Designing a minibinder for ribosomal RNA large subunit methyltransferase H

Target, ribosomal RNA large subunit methyltransferase H from Alcanivorax borkumensis: MHLVLLAIGTRMPAWVTEGFNEYQKRMPPDMRLTLEEIPMPKRGKGDAGSQIRAEADALRKRLETIVKKSPGAKTVALEVNGRALDTHALSRKLGELKDVGQDLVLLVGGPDGLCPELSASAHERWSLSNLTLPHPLVRVLLAEQLYRGWTLLTGHPYHR

Starting binder: GMLEKMKKIAEIFKRQGQDENAAVLAALAERYEKGNKEQQEKYAPITYFAARQDPEAKKVYNQ

Predicted structure:
Amino acid sequence: MHLVLLAIGTRMPAWVTEGFNEYQKRMPPDMRLTLEEIPMPKRGKGDAGSQIRAEADALRKRLETIVKKSPGAKTVALEVNGRALDTHALSRKLGELKDVGQDLVLLVGGPDGLCPELSASAHERWSLSNLTLPHPLVRVLLAEQLYRGWTLLTGHPYHR
Amino acid sequence: GMLEKMKKIAEIFKRQGQDENAAVLAALAERYEKGNKEQQEKYAPITYFAARQDPEAKKVYNQ
């Protein structure tokens, strides 16, 4: 199975990129983690709604391409108000997806979050924290949580 | 503890002119301070990656 993080934002600080790569390289071949970054659209003055909609259009276009390659993929929106998953719940979810060979696409919005219409169109909405995190950190936290979930699933030792 | 380490590392980054990294660390420290134990455990590993980018920050992290 394949875990795809489809995320708004490019040109992250080097240590953020290195943090993500550390967990990505630890993921097994049968549960690969891939980051697909989408550049933030240029922001018009004072119109966050227009920015969020432009981000959603870009996310949808890329998501359509991913789903064409994996028609049975589960699409999940990451939101603060989504279903709260602790590490054990995430681990069980990963095990279920792996057992049926279903790929996972995780949608990660920009600084202002995901477009509500895009979020509502996802199969599920998950929350890994009920606190809003600084935008660059979301992908690193998510990669760490996915790796930790895999270590619980398989009994593999977790190292920092 | 970890909160003090995060704050010290943010100040190191600010002195070096790494304003964005300093701001990210300061925001993380704020979330850490307000978070429960589970949230704090999630935030702590992120500090390691930030700290290892700079020798002075790495020393603070390892204290």

Nothing here has been measured: all structures and effects on binding are computed predictions.

Round 1. Problem: The binder's Arg52 forms a salt bridge with target Glu22, and its Gln53 rests against target Trp15. How should a variant with lysine in place of Arg52 and arginine in place of Gln53 rank against the start in predicted binding? Solution: About level, so the starting design stays. Both new residues pair with target Glu18, perhaps just trading one acidic partner for another.

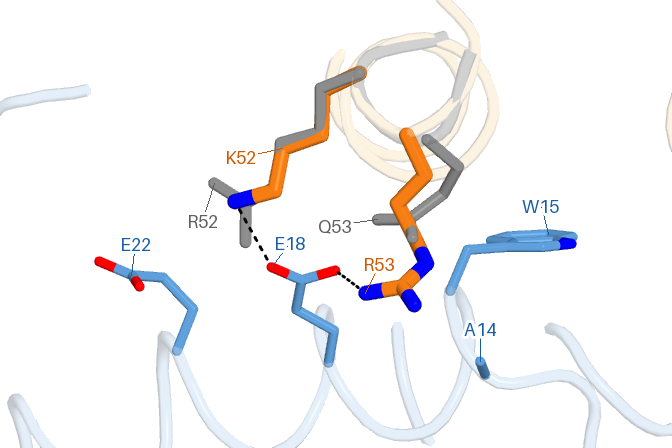
Lysine in place of Arg52 and arginine in place of Gln53, with old side chains gray, new ones orange, and target residues, including Trp15, Glu18 and Glu22, blue. Each close-up shows one of several predicted models, with close polar atoms joined by dashes; only those that persist from model to model count as bonds in the text.

Round 2. Problem: Is the target predicted to be bound less tightly with lysine in place of both Arg52 and Gln53, the partners of target Glu22 and Trp15? Solution: No, about equally tightly, and neither edit is kept. Binder Lys52 only grazes target Glu18, but Lys53 forms a salt bridge with it, which may offset the lost contacts.

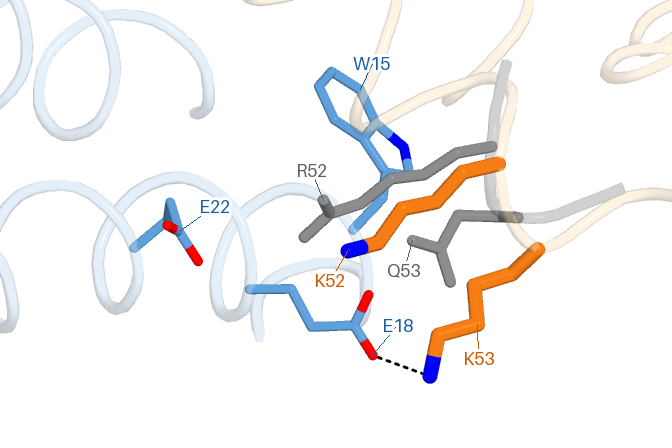
Lysines in place of Arg52 and Gln53, near target Trp15, Glu18 and Glu22.

Round 3. Problem: Binder Arg31 touches target Leu131 and hydrogen-bonds to the target's Thr132 backbone, while binder Ala50 meets target Trp15. In what direction, if any, would tyrosine in place of Arg31 and valine in place of Ala50 move predicted binding? Solution: Slightly upward, and both edits carry forward. Both positions keep their contacts, and the tyrosine adds target Leu133. Extra nonpolar contact at either site could explain the gain.

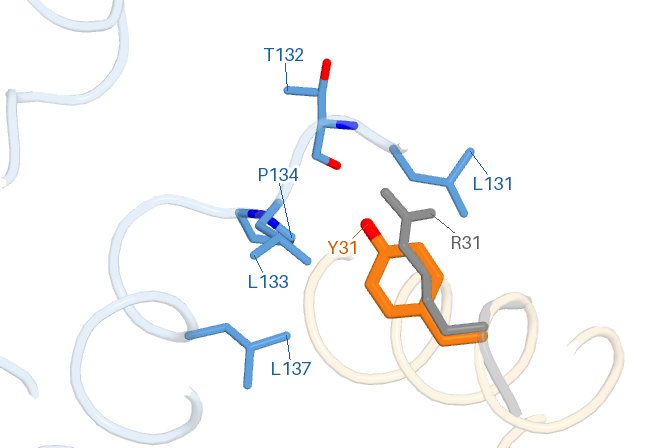
Tyrosine in place of Arg31 near target Leu131, Thr132 and Leu133, with the old binder overlaid on the new pose.

Round 4. Problem: Binder Asn21 hydrogen-bonds to target Trp15, and binder Phe49 lies against target Gly19, Glu22 and Tyr23. Is binding predicted to be better with isoleucine in place of Asn21 and arginine in place of Phe49? Solution: No, far worse, and both edits are dropped. The variant cannot be placed reliably on the target, so its contacts are unknown. Losing the hydrogen bond, the aromatic packing or both may be responsible.

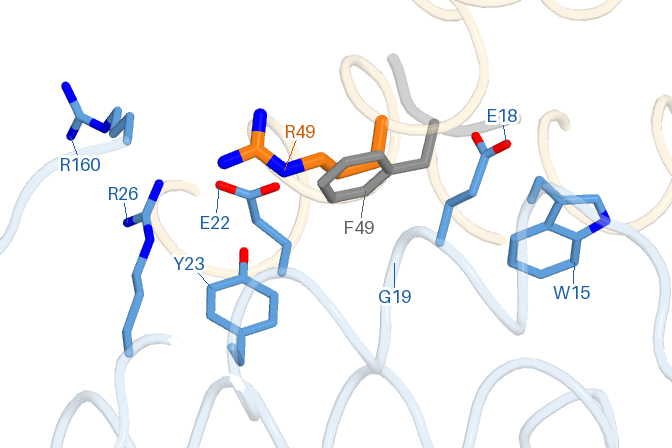
Arginine in place of Phe49, with target Gly19, Glu22 and Tyr23.

Round 5. Problem: Binder Tyr31 contacts target Leu131, Thr132 and Leu133, and binder Arg52 now pairs with target Glu18. With arginine in place of Tyr31 and lysine in place of Arg52, how should predicted binding rank against the best design so far? Solution: About level, so neither edit stays. The lysine preserves the salt bridge, while the arginine gives up target Leu133. This hints that tyrosine contributes little in round 3.

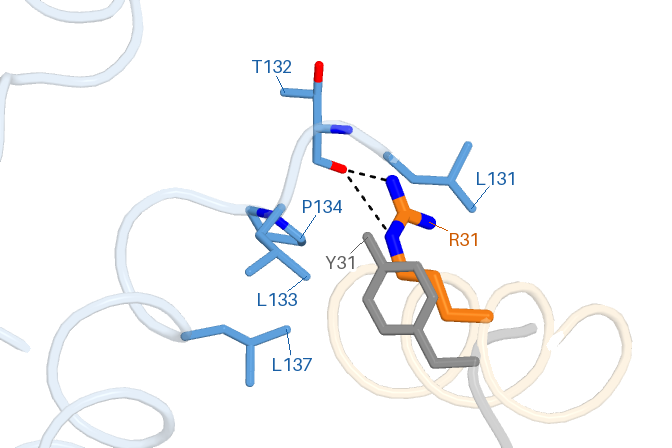
Arginine in place of Tyr31, beside target Leu131, Thr132 and Leu133.

Round 6. Problem: Binder Tyr31 sits against target Leu131 and Leu133 and hydrogen-bonds to the backbone between them. Should we expect the target to be bound less tightly with leucine in place of Tyr31? Solution: No, the prediction is far tighter binding, and the edit is kept. Leucine touches both target leucines without the hydrogen bond, and binder Lys42 gains a hydrogen bond to target Gln145. An aliphatic side chain probably suits this greasy patch better than one with a polar tip.

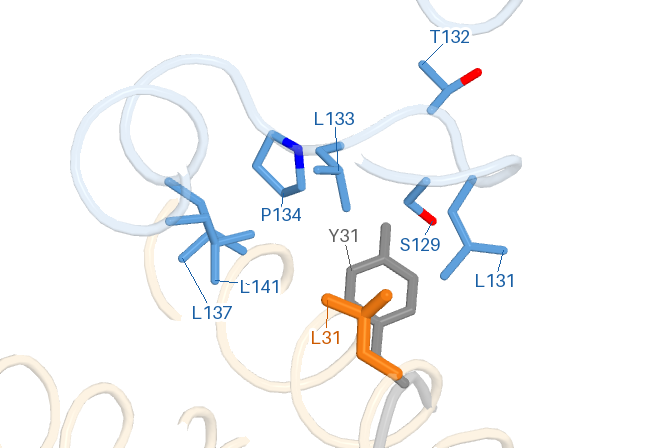
Leucine in place of Tyr31, among target Leu131, Leu133 and Leu137.

Round 7. Problem: The binder's loop residue Asn36 has no stable target contact, while its Gln53 touches target Trp15 and hydrogen-bonds to target Glu18. Which way, if at all, would threonine in place of Asn36 and histidine in place of Gln53 move computed binding? Solution: Slightly upward, and both are retained. Neither position changes partners, so the contacts leave the gain unexplained.

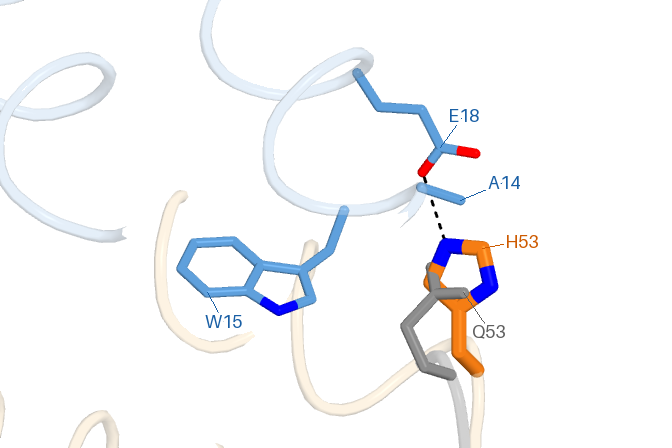
Histidine in place of Gln53, near target Trp15 and Glu18.

Round 8. Problem: Binder Leu25 makes no lasting target contact, and binder Val50 leans on target Trp15. Is the binder expected to bind better with methionine in place of both Leu25 and Val50? Solution: No, worse, so both edits are discarded. Binder Met25 stays off the target and Met50 still meets the tryptophan, but helix 2 loses several contacts. The longer side chains may nudge the binder out of position.

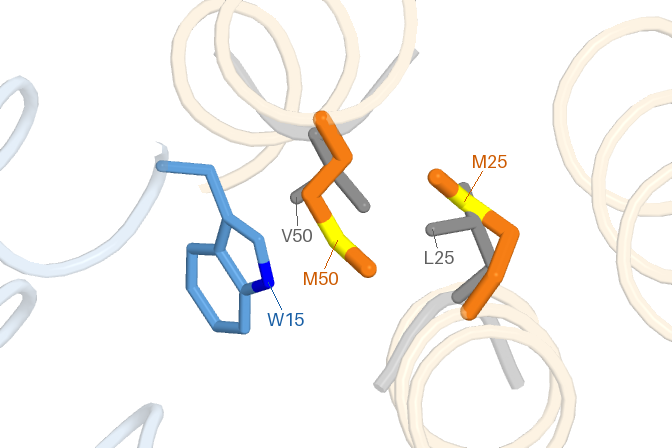
Methionines in place of Leu25 and Val50, with target Trp15.

Round 9. Problem: Binder Lys42 forms a salt bridge with target Glu144 and hydrogen-bonds to target Gln145; binder Asn62, in helix 4, has no regular target partner. How should serine in place of Lys42 with leucine in place of Asn62 rank in predicted binding? Solution: Above the best design so far, and both carry forward. The serine hydrogen-bonds to target Glu144, Gln145 and Arg148, and binder Glu41 pairs with that arginine. The leucine finds no target partner, so serine is the likelier cause, though it is not tested alone.

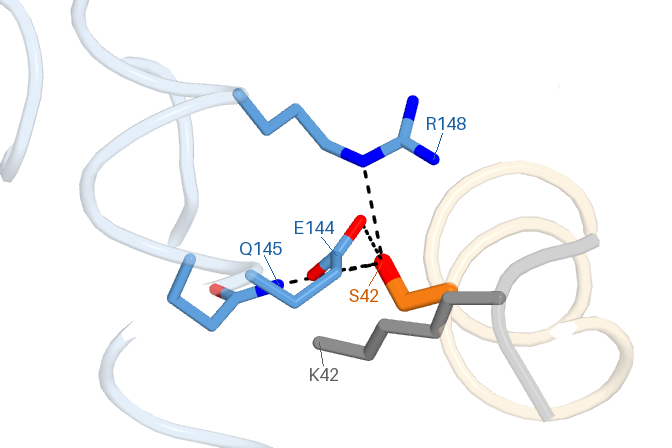
Serine in place of Lys42, beside target Glu144, Gln145 and Arg148.

Round 10. Problem: Binder Glu38 brushes target Thr87, His88, Arg148 and Leu152, and binder Tyr43 touches target Leu141. Is the target predicted to be held less tightly with alanine in place of Glu38 and phenylalanine in place of Tyr43? Solution: Yes, less tightly, and neither is kept. The phenylalanine keeps its contact, while the alanine only skims target Arg148. Binder Lys37 nears target Arg160, so repulsion may contribute, as may the lost polar groups.

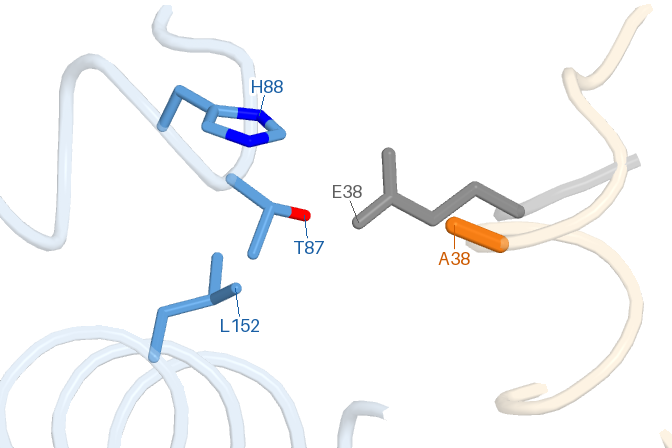
Alanine in place of Glu38, near target Thr87, His88 and Leu152.

Round 11. Problem: Binder Ala27 sits against target Pro134, and binder Glu38 lightly contacts target Thr87 and nearby residues. In what direction, if any, would lysine in place of Ala27 and aspartate in place of Glu38 move modelled binding? Solution: Sharply downward, and both are dropped. The lysine hydrogen-bonds to the target's Thr132 backbone and the aspartate to target Thr87, but binder Glu20, Asn21 and Val24 each lose a contact. The bulky lysine may lever helix 2 away, though the aspartate could also matter.

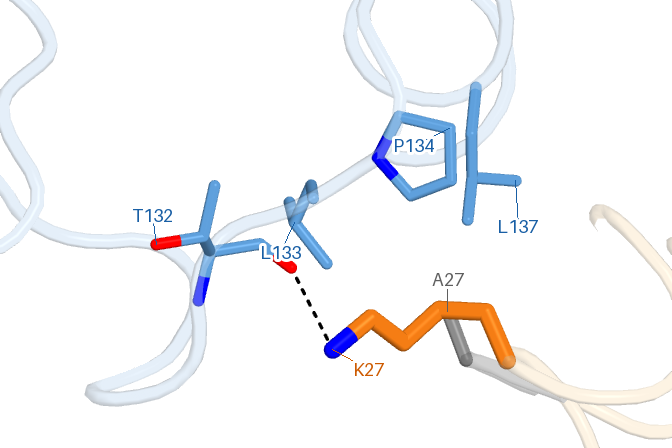
Lysine in place of Ala27, beside target Thr132 and Pro134.

Round 12. Problem: Binder Glu30 touches target Leu131, and binder Ser42 hydrogen-bonds to target Glu144, Gln145 and Arg148. Is predicted binding better with valine in place of Glu30 and arginine in place of Ser42? Solution: No, worse, so neither stays. The valine keeps its contact. The arginine pairs with target Glu144 but lies near target Arg148, which loses its salt bridge to binder Glu41. Crowded positive charges are a plausible cause.

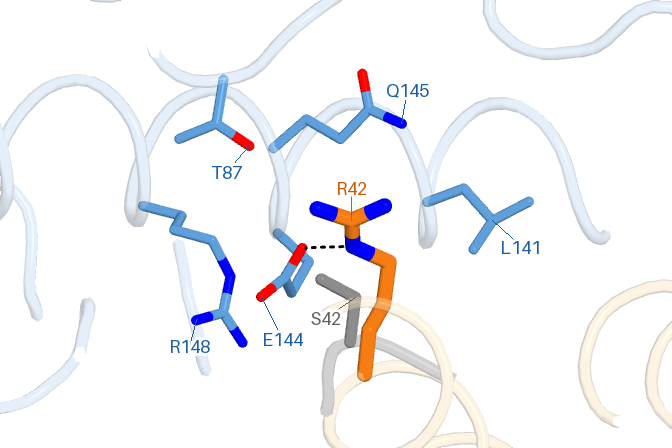
Arginine in place of Ser42, near target Glu144, Gln145 and Arg148.

Round 13. Problem: Binder Ser42 has those same hydrogen bonds, and binder Pro45 just reaches target Tyr23. Where should asparagine in place of Ser42 with glutamate in place of Pro45 rank in predicted binding? Solution: Below the best design so far, which stands. The asparagine bonds to target Glu144 and Tyr158, losing serine's other partners. The glutamate engages target Tyr23 and Arg26 but approaches the like-charged target Glu22. Either drawback could outweigh the new bonds.

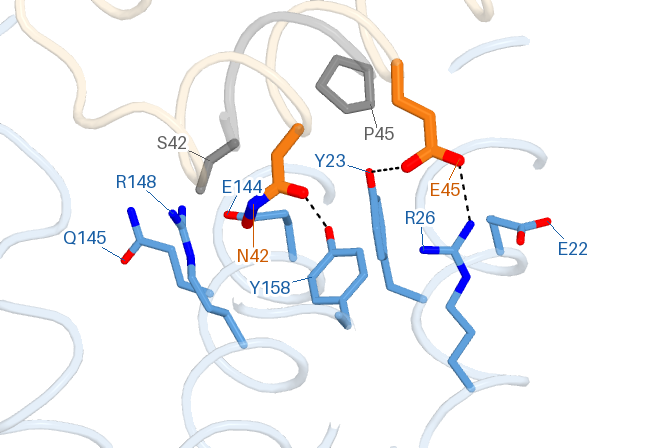
Asparagine in place of Ser42 and glutamate in place of Pro45, with target Glu22, Tyr23, Arg26, Glu144 and Tyr158.

Round 14. Problem: Binder Val50 rests on target Trp15. Will predicted binding be less tight with alanine in place of Val50? Solution: Yes, less tight, so valine stays. Alanine still touches the ring but presumably covers less of it. This single edit suggests that valine helps in round 3.

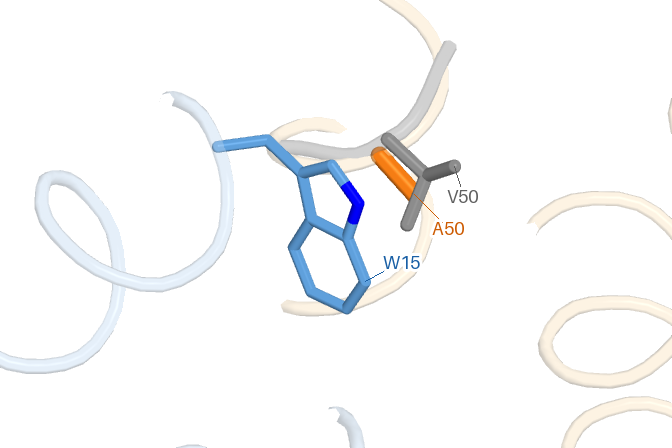
Alanine in place of Val50, beside target Trp15.

Round 15. Problem: Binder Leu31 contacts target Leu131 and Leu133. Which way, if any, would methionine in place of Leu31 move predicted binding? Solution: It stays roughly put, and leucine remains. Methionine touches target Leu133 and Leu141, apparently exchanging one hydrophobic contact for a comparable one.

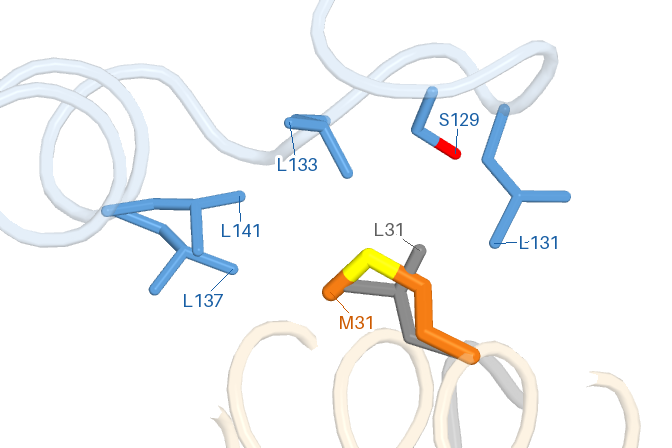
Methionine in place of Leu31, among target Leu131, Leu133 and Leu141.

Round 16. Problem: Binder Glu30 lies on target Leu131, and binder Val50 on target Trp15. Is binding expected to be better with tryptophan in place of Glu30 and serine in place of Val50? Solution: No, far worse, and neither is kept. Both positions retain their partners, but binder Leu31 loses target Leu131. The new tryptophan may displace that contact, and polar serine probably suits the target's ring poorly.

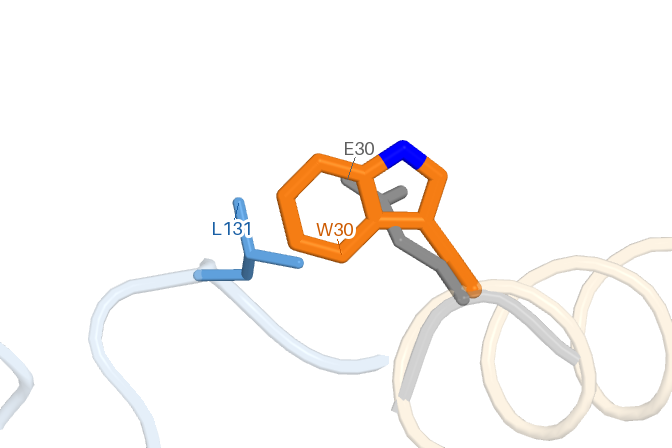
Tryptophan in place of Glu30, beside target Leu131.

The best design overall, predicted to bind far better than the start, carries Leu31, Thr36, Ser42, Val50, His53 and Leu62: GMLEKMKKIAEIFKRQGQDENAAVLAALAELYEKGTKEQQESYAPITYFVARHDPEAKKVYLQ

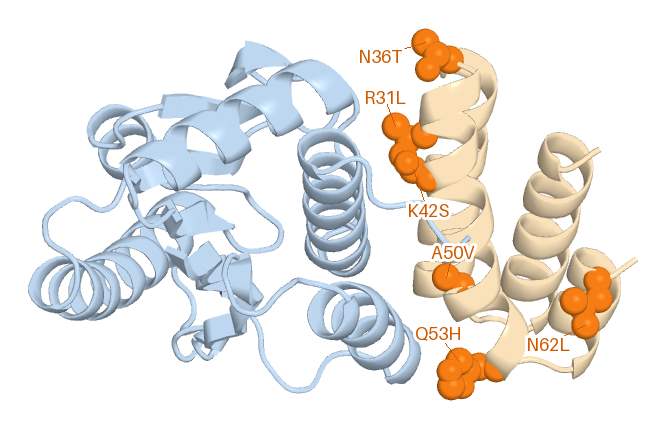
The final complex, with the target pale blue, the binder pale orange and side chains that differ from the start as orange spheres.

On binder helix 2, the predictions favor nonpolar side chains. The clearest preference is leucine or methionine at position 31, against the target's leucine patch around Leu133. Binder Val24, Ala27 and Leu28 cover target Pro134 and Leu137, while binder Asn21 hydrogen-bonds to target Trp15.

On helix 3, they favor valine at position 50 against target Trp15. Paired edits also point to an aromatic ring at 49, beside target Gly19 and Tyr23, and a small polar residue at 42, among target Glu144, Gln145 and Arg148. Binder Tyr43 and Ile46 cover target Leu141, and positions 52 and 53 accept several polar or basic residues near target Glu18.

The predictions argue against tyrosine or arginine at binder position 31 and alanine at 50. Less certainly, because these edits come in pairs, they disfavor larger side chains at 27, 30 or 42, methionine or serine at 50, and replacing Asn21, Glu38 or Phe49.